Nanobody mutations against the cyanophage Pam3 baseplate plug protein

An aspartate marks the site, carrying its negative charge on a loop near the target's N terminus, among valine, tyrosine, isoleucine and proline neighbours. Beside the loop runs a strand of alternating hydrophobic and acidic residues. The target is the cyanophage baseplate Pam3 plug gp18 domain-containing protein, or possibly one domain of it, and the binder is a 117-residue nanobody. All structures and changes in binding here come from computation, with nothing measured.

Target sequence: MAVRDYIPIEIDNIPELFEIDLAGRSYLFGINYAASEDLYSVDLYDINEVPIILGEKLVLNERLWSDFVNDQLPPIDIVPLDESGKEQCITKENFMKTVFLYVDDLSDEVQNPSLDNEVG

Starting nanobody: EVQLVESGGGLVQPGGSLTLSCAASGFTFSDYGMAWYRQAPGKKRELVAYISIHGLTIYMKSVKGRFTISRDNAKNSVYLQMNSLRAEDTAVYYCAARGRNGDGNYWGQGTLVTVSS

Co-folded model of the target and the binder:
Amino acid sequence: MAVRDYIPIEIDNIPELFEIDLAGRSYLFGINYAASEDLYSVDLYDINEVPIILGEKLVLNERLWSDFVNDQLPPIDIVPLDESGKEQCITKENFMKTVFLYVDDLSDEVQNPSLDNEVG
Amino acid sequence: EVQLVESGGGLVQPGGSLTLSCAASGFTFSDYGMAWYRQAPGKKRELVAYISIHGLTIYMKSVKGRFTISRDNAKNSVYLQMNSLRAEDTAVYYCAARGRNGDGNYWGQGTLVTVSS
């Protein structure tokens, strides 16, 4: 089980907005590049183009939207990773070459209710 | 030597169906996510469908419900079943193997699909 699935982004088409099904729901997924900061970011919309979360910075080894609790988010773990262990950050030169936006199905892991539901 | 060989393209009427096939050789097929891309004249190449190593599928919205990607690792092959074809589906369709860990992508030569009445 060492190999994860990833989102096949076409870097020559960035900035791009495309429609993608994640865990059985459809989303619009925007990918952008800011040359002044050498960083990529993700915009997530529902299929009606209503923003869910915009401007999520891609940071190596950090899960997208990890600091959000929002029922509209896909129940799937999305994380930029370098499986070789050689890269220290995401750059224009390494994205979709050695650093990939990996997905992992969290549906089996995301069964615990929020702790806020228990305060009651 | 890596080869991806597409077949199954052709002329079809709107509403018709085609099955594209891609036979792979020269690499460990089961280690690669596989994709179909298409390019119409004057347009950028776009991802149509993707199937991961573990069978996760991704479709562009305009083809979801009409197109189905599948793979057969025993035959080193990936397929695209295209139903309810429309004029806007006319393009050259390319099979691709998506690399990882610094590996490059592999591309087929393409197969033409023309949807016209």

Numbering is sequential along each chain, with no antibody scheme applied. In the starting model, Ser52 and His54 of the binder's CDR2 loop hydrogen-bond to that aspartate, target Asp5, while CDR3 reaches target Tyr6, Glu83 and Lys97. This design is the first lead.

Trial 1 tries H54L with I58M in CDR2; predicted binding drops sharply. In the lead, binder His54 hydrogen-bonds to target Asp5 and the Val3 backbone, and binder Ile58 rests on target Ile20. The variant cannot be placed reliably on the target. A leucine side chain cannot hydrogen-bond, which is a plausible cause, but the methionine may contribute.

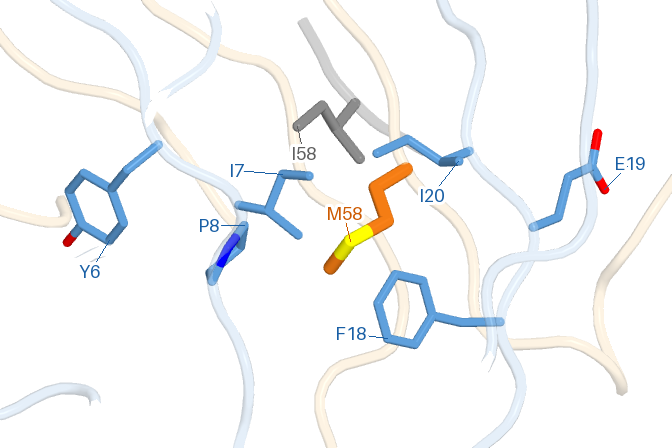
I58M near target Phe18 and Ile20, with the old side chain gray, the new one orange and target residues blue. Here and below, any dashes link polar atoms that lie close in one sampled model; the discussion ignores those that don't recur across predictions.

In trial 2, modelled engagement of the target by the N101Y variant is about unchanged. Binder Asn101 in CDR3 hydrogen-bonds to target Glu83, whereas the tyrosine lies against target Ser84 and Thr98. Contacts disappear elsewhere, including that of binder Arg98 with target Pro8, so the new packing may only offset the losses. The lead stands.

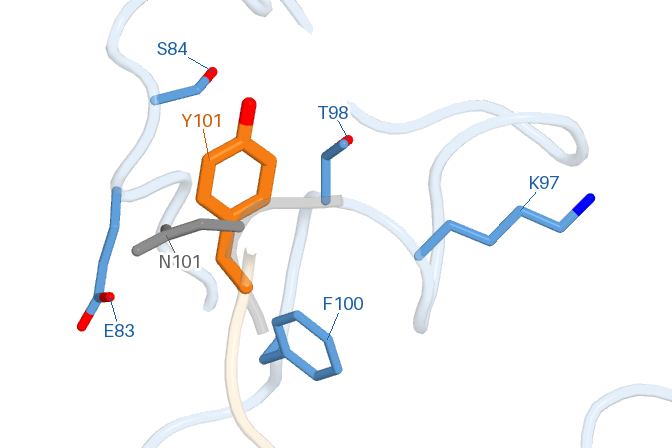
N101Y with target Glu83, Ser84 and Thr98.

Trial 3, R100Y: essentially no change in predicted binding. Binder Arg100 in CDR3 forms a salt bridge with target Glu83, hydrogen-bonds to the Arg4 backbone and touches target Val3 and Phe100. Tyrosine retains only the Val3 contact, suggesting that the arginine's polar interactions add little overall. The mutation is not kept.

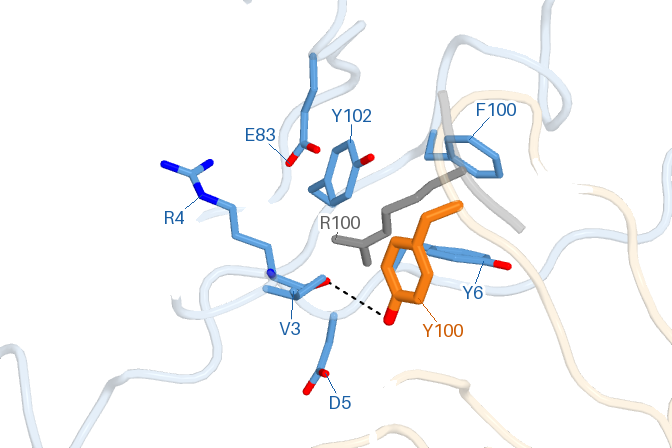
R100Y with target Val3, Arg4, Glu83 and Phe100.

Under the S52Y and I53R variant of trial 4, interaction with the target is expected to be strongly disfavoured. Binder Ser52 sits against target Asp5 and hydrogen-bonds to it, while binder Ile53 covers target Val3. No dependable pose emerges for the variant. Tyrosine may be too large for the serine's space, and arginine puts a charge beside a hydrophobic residue.

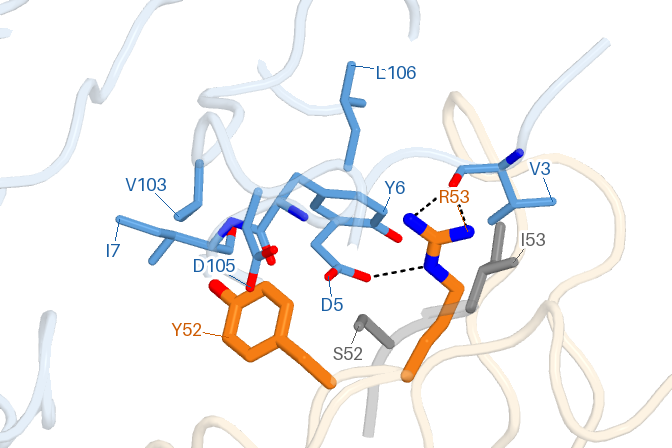
S52Y and I53R with target Val3 and Asp5.

In trial 5, H54E with G99W renders the modelled binder far less sticky toward the target. Glutamate replaces the histidine bonded to target Asp5, and tryptophan replaces a CDR3 glycine whose backbone bonds to target Tyr6. Charge repulsion and crowding are both reasonable guesses, but the variant's placement is too uncertain to check either.

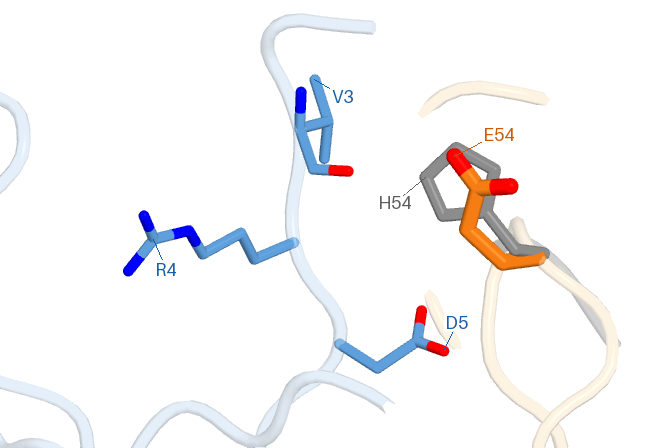
H54E laid onto the earlier design's pose, with target Val3, Arg4 and Asp5.

Relative to the current lead, S52N with R100M in trial 6 makes a much poorer predicted binder. The mutations alter the serine at target Asp5 and remove the charge that pairs with target Glu83, and no trustworthy pose results. Since binder position 100 tolerates tyrosine, suspicion falls on the larger side chain at 52, though it is not tested alone.

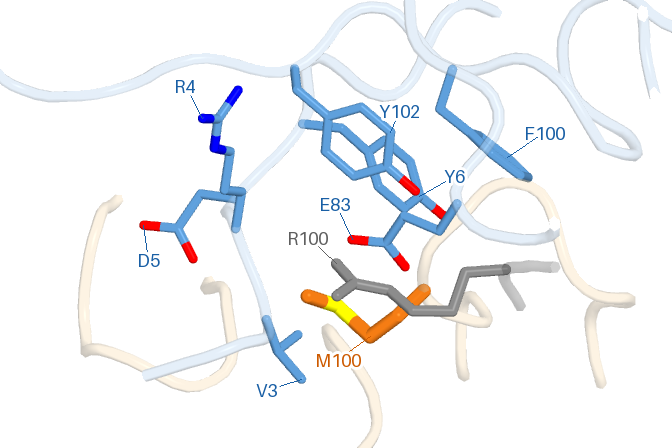
R100M laid onto the earlier design's pose, with target Val3, Glu83 and Phe100.

Trial 7 tries Y59K; binding to the target rises, per the model. Binder Tyr59 in CDR2 only grazes target Glu19 and Ile20. Lysine lies against Glu19, and their backbones hydrogen-bond. Binder Leu56 also gains contact with target Val103, and binder Lys64 with target Ile47, while binder Arg100 loses its bond to target Arg4. A flexible, positive side chain may let CDR2 settle closer to this acidic strand. The Y59K variant becomes the current lead.

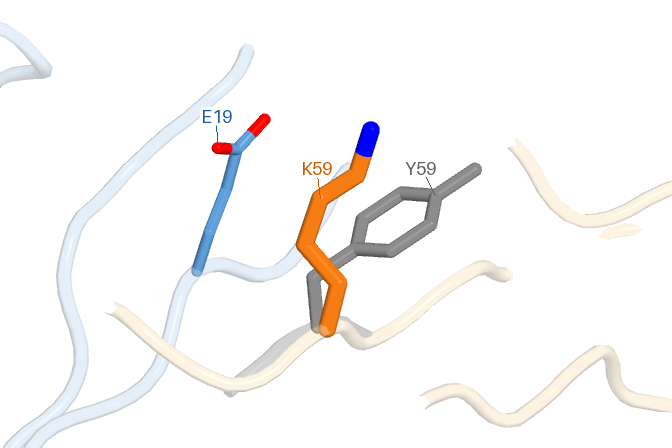
Y59K beside target Glu19, with the earlier binder laid onto the variant's pose.

In trial 8, computed engagement by the Y50G and L56Y variant wanes steeply. In the lead's CDR2, Tyr50 leans on target Pro8, and binder Leu56 on target Ile20 and Val103. Glycine removes the ring that covers the proline, and tyrosine may overfill the leucine's place. Without a reliable pose for the variant, both remain conjecture.

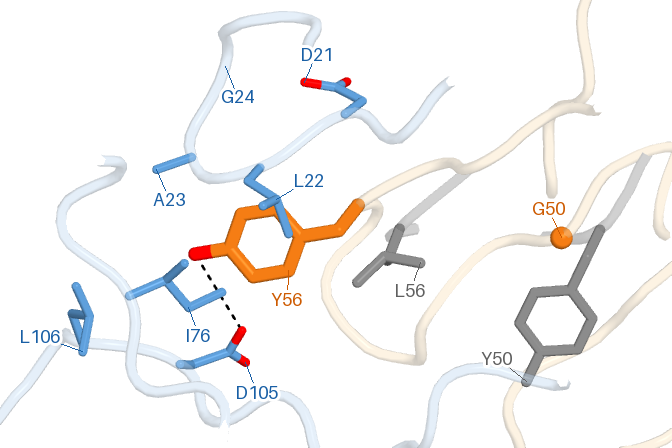
L56Y and Y50G, with target Asp21, Leu22 and Leu106.

Trial 9, D31L with L56M: a better binder, by prediction. Binder Met56 keeps the leucine's contacts with target Ile20 and Val103 and extends to Ile7 and Leu22. In CDR1, Asp31 has no consistent partner, whereas Leu31 brushes target Val3. Fuller hydrophobic packing could help, as could shedding a negative charge near an acidic target. Both mutations carry forward.

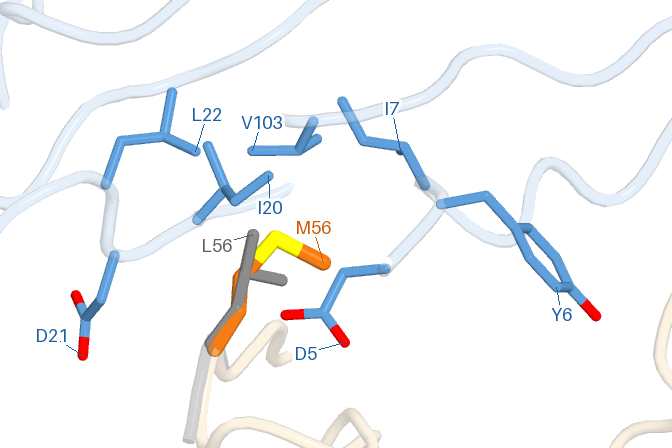
L56M with target Ile7, Ile20, Leu22 and Val103.

With H54G and K59Y in trial 10, the interaction is predicted to be heavily disfavoured. Binder Gly54 keeps a backbone hydrogen bond to target Asp5 but loses the histidine's side-chain bond and packing. The restored binder Tyr59 gives up the backbone pairing with target Glu19. Undoing trial 7 probably explains part of the fall, and the looser hold on Asp5 may explain the rest.

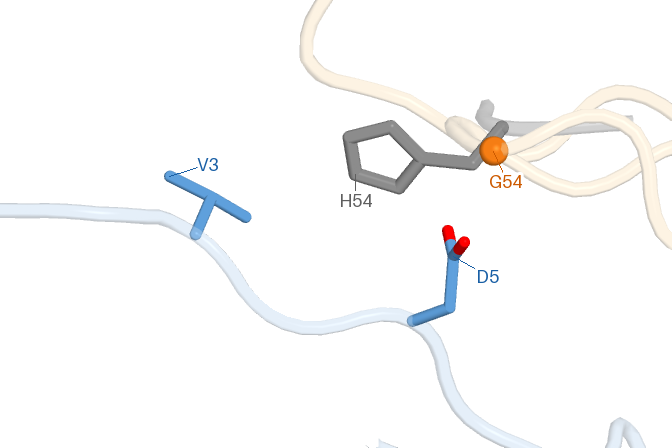
H54G with target Val3 and Asp5.

In trial 11, T57P with I58F leaves the binder much less sticky in the model. Binder Thr57 hydrogen-bonds to target Asp21 through both backbone and side chain; proline touches Asp21 and keeps the backbone bond, but has no hydroxyl. Binder Phe58 retains target Ile7, Pro8 and Ile20 but loses Phe18, and binder Met56 slips off target Ile7. This stretch of CDR2 seems to need a close fit, which either mutation could disturb.

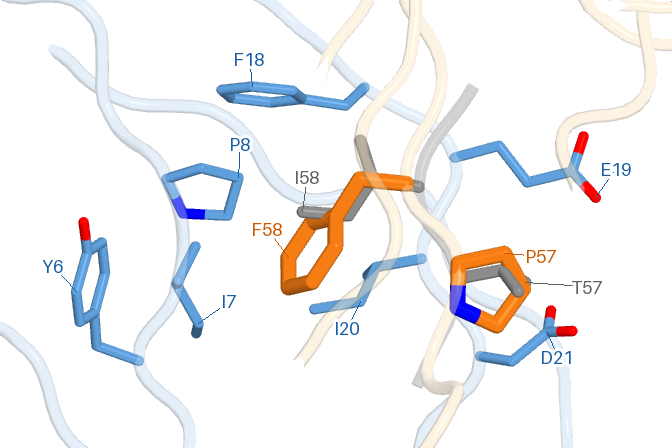
I58F and T57P with target Ile7, Phe18, Ile20 and Asp21.

Against the current lead, Y50R with I53E in trial 12 gives a poorer predicted binder. Binder Arg50 still meets target Pro8 and adds Glu10. Binder Glu53 gives up the isoleucine's contacts with target Val3 and Asp5 and hydrogen-bonds to Tyr6. The pose shifts, and binder Ser52 and His54 each lose part of their hold on target Asp5, perhaps because the new carboxylate repels it.

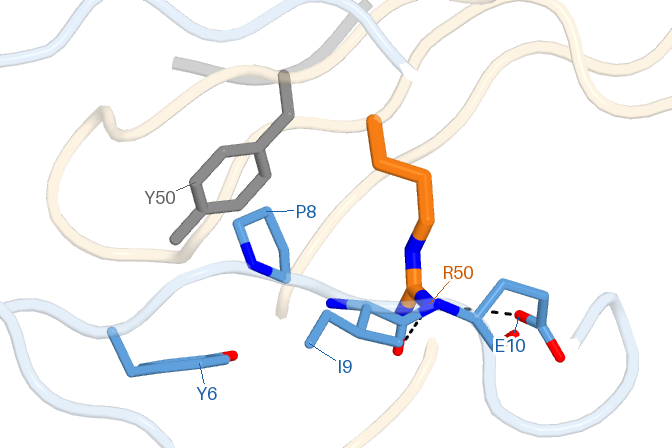
Y50R with target Pro8 and Glu10.

Trial 13 tries R100I; computed binding holds roughly steady. In this lead's model, binder Arg100 simply rests against target Val3, and isoleucine does the same. As with tyrosine earlier, the charge appears dispensable. The lead keeps its arginine.

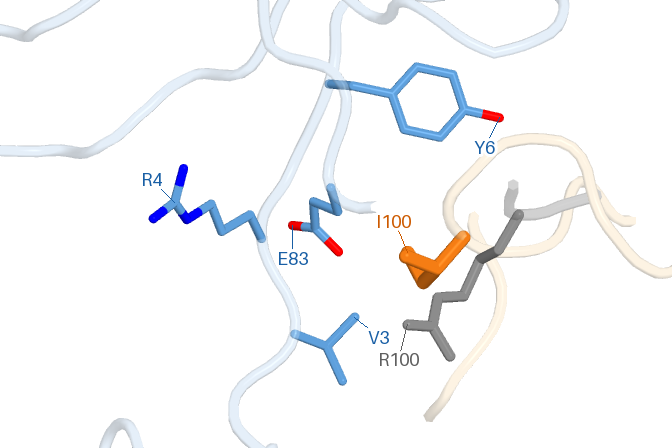
R100I with target Val3 and Glu83.

In trial 14, predicted engagement by the S52D variant falls drastically. The binder's serine hydrogen-bonds to target Asp5, and with aspartate in its place no convincing pose is found. This mutation comes alone, so the loss belongs to position 52. The likely reason is that a hydrogen-bond donor has become a negative charge facing another.

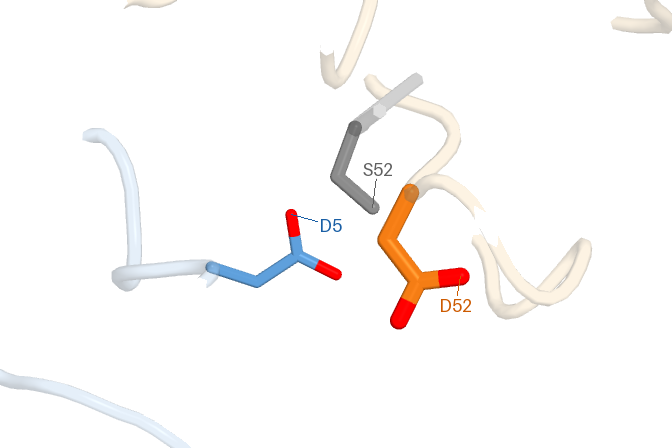
S52D with target Asp5.

Trial 15, I53P with G104N: a better modelled binder. Binder Pro53 stays on target Val3 but loses the isoleucine's backbone bond to Asp5. Binder position 104, in CDR3, has no lasting target contact before or after. Binder Leu31 settles onto target Val3, binder Leu47 replaces Tyr37 in packing against target Glu10, and binder Asn101 loses its bond to target Glu83. The contacts do not clearly explain the gain, though proline may stiffen CDR2 in a useful shape. Both mutations join the current lead.

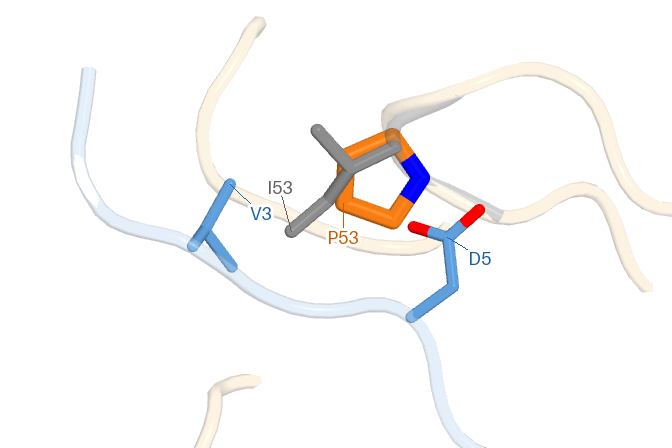
I53P with target Val3 and Asp5.

Under K59L with G102V in trial 16, the interaction is expected to be disfavoured. Binder Leu59 preserves both the backbone bond and the packing with target Glu19. Binder position 102 in CDR3 trades faint contact with target Tyr6 and Phe100 for faint contact with Glu10. Elsewhere, binder Met60 gains target Phe18, while binder Lys64 loses its bond to target Ile47. These mixed changes settle little; the lysine's charge or the glycine's flexibility may be what is missed.

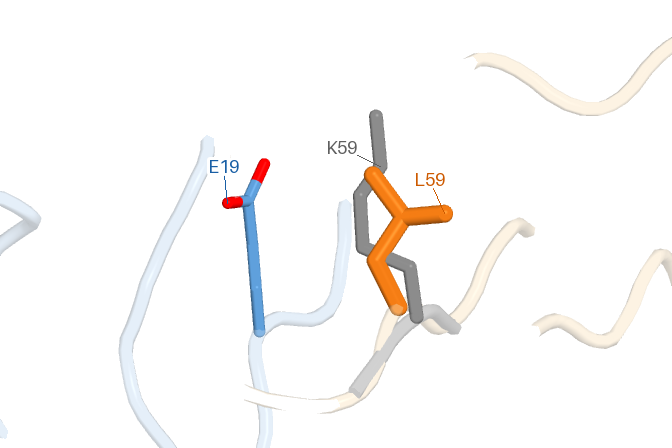
K59L with target Glu19.

In trial 17, H54S with M56F makes the binder far less sticky, as computed. Binder Ser54 retains the hydrogen bonding to target Asp5 but not the histidine's packing against Val3 and Asp5, and binder Leu31 also leaves Val3. Binder Phe56 keeps the methionine's partners and adds target Asp5. New bonds from binder Lys44 to target Asp12 and Asn13 evidently do not compensate. The histidine ring may matter beyond its hydrogen bonds, or phenylalanine may be too bulky.

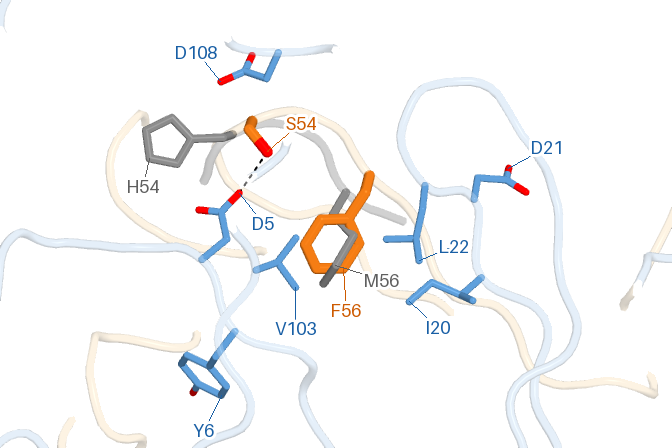
M56F and H54S with target Asp5, Ile20, Leu22 and Val103.

Relative to the current lead, M56L in trial 18 makes a roughly equivalent predicted binder. Leucine holds target Ile7 and Ile20 but loses Leu22 and Val103, while binder His54 gains a bond to the target's Val3 backbone. Methionine's longer reach thus seems to matter little here, which hints that D31L contributes in trial 9, although the background differs. Met56 stays.

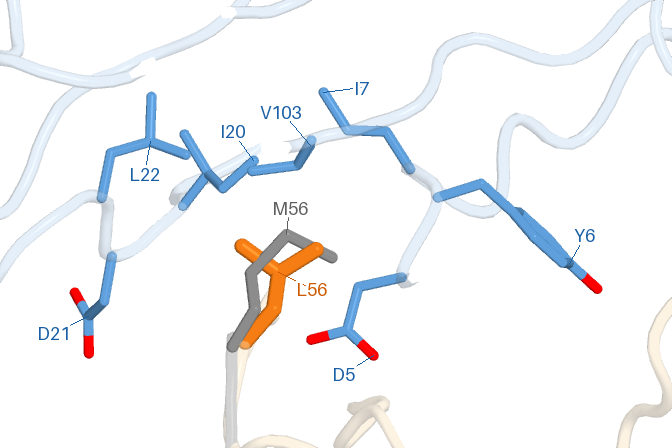
M56L with target Ile7, Ile20, Leu22 and Val103.

The best design overall is the lead from trial 15. It carries D31L, I53P, L56M, Y59K and G104N, has a confidently modelled interface, and is predicted to bind far better than the start.

Final sequence: EVQLVESGGGLVQPGGSLTLSCAASGFTFSLYGMAWYRQAPGKKRELVAYISPHGMTIKMKSVKGRFTISRDNAKNSVYLQMNSLRAEDTAVYYCAARGRNGDNNYWGQGTLVTVSS

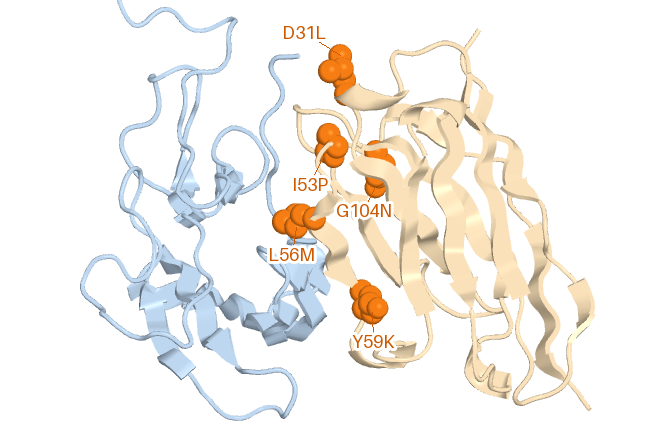
The whole final complex, with the target pale blue, the binder pale orange and side chains that differ from the start as orange spheres.

The predictions favour an interface carried by CDR2. At the target's N-terminal loop, they favour a small hydrogen-bond donor at binder position 52 and histidine at 54, both directed at target Asp5. Around these sit binder Leu31 and Pro53 on target Val3, and binder Tyr50 on target Pro8. Along the strand, they favour binder Thr57 and Lys59 pairing backbones with target Asp21 and Glu19, with lysine over tyrosine the only gain traced to a single mutation. The hydrophobic patch around target Ile20 suits nonaromatic side chains: methionine or leucine at binder position 56, and isoleucine at 58. CDR3 is more forgiving at 100 and 101, where single swaps leave predicted binding about level.

The clearest thing to avoid is an acidic residue at binder position 52, facing target Asp5. The predictions also disfavour variants that enlarge Ser52, replace His54 or Tyr50, put a charge at 53, or bring aromatic rings to 56 or 58, though each of those warnings rests on paired mutations.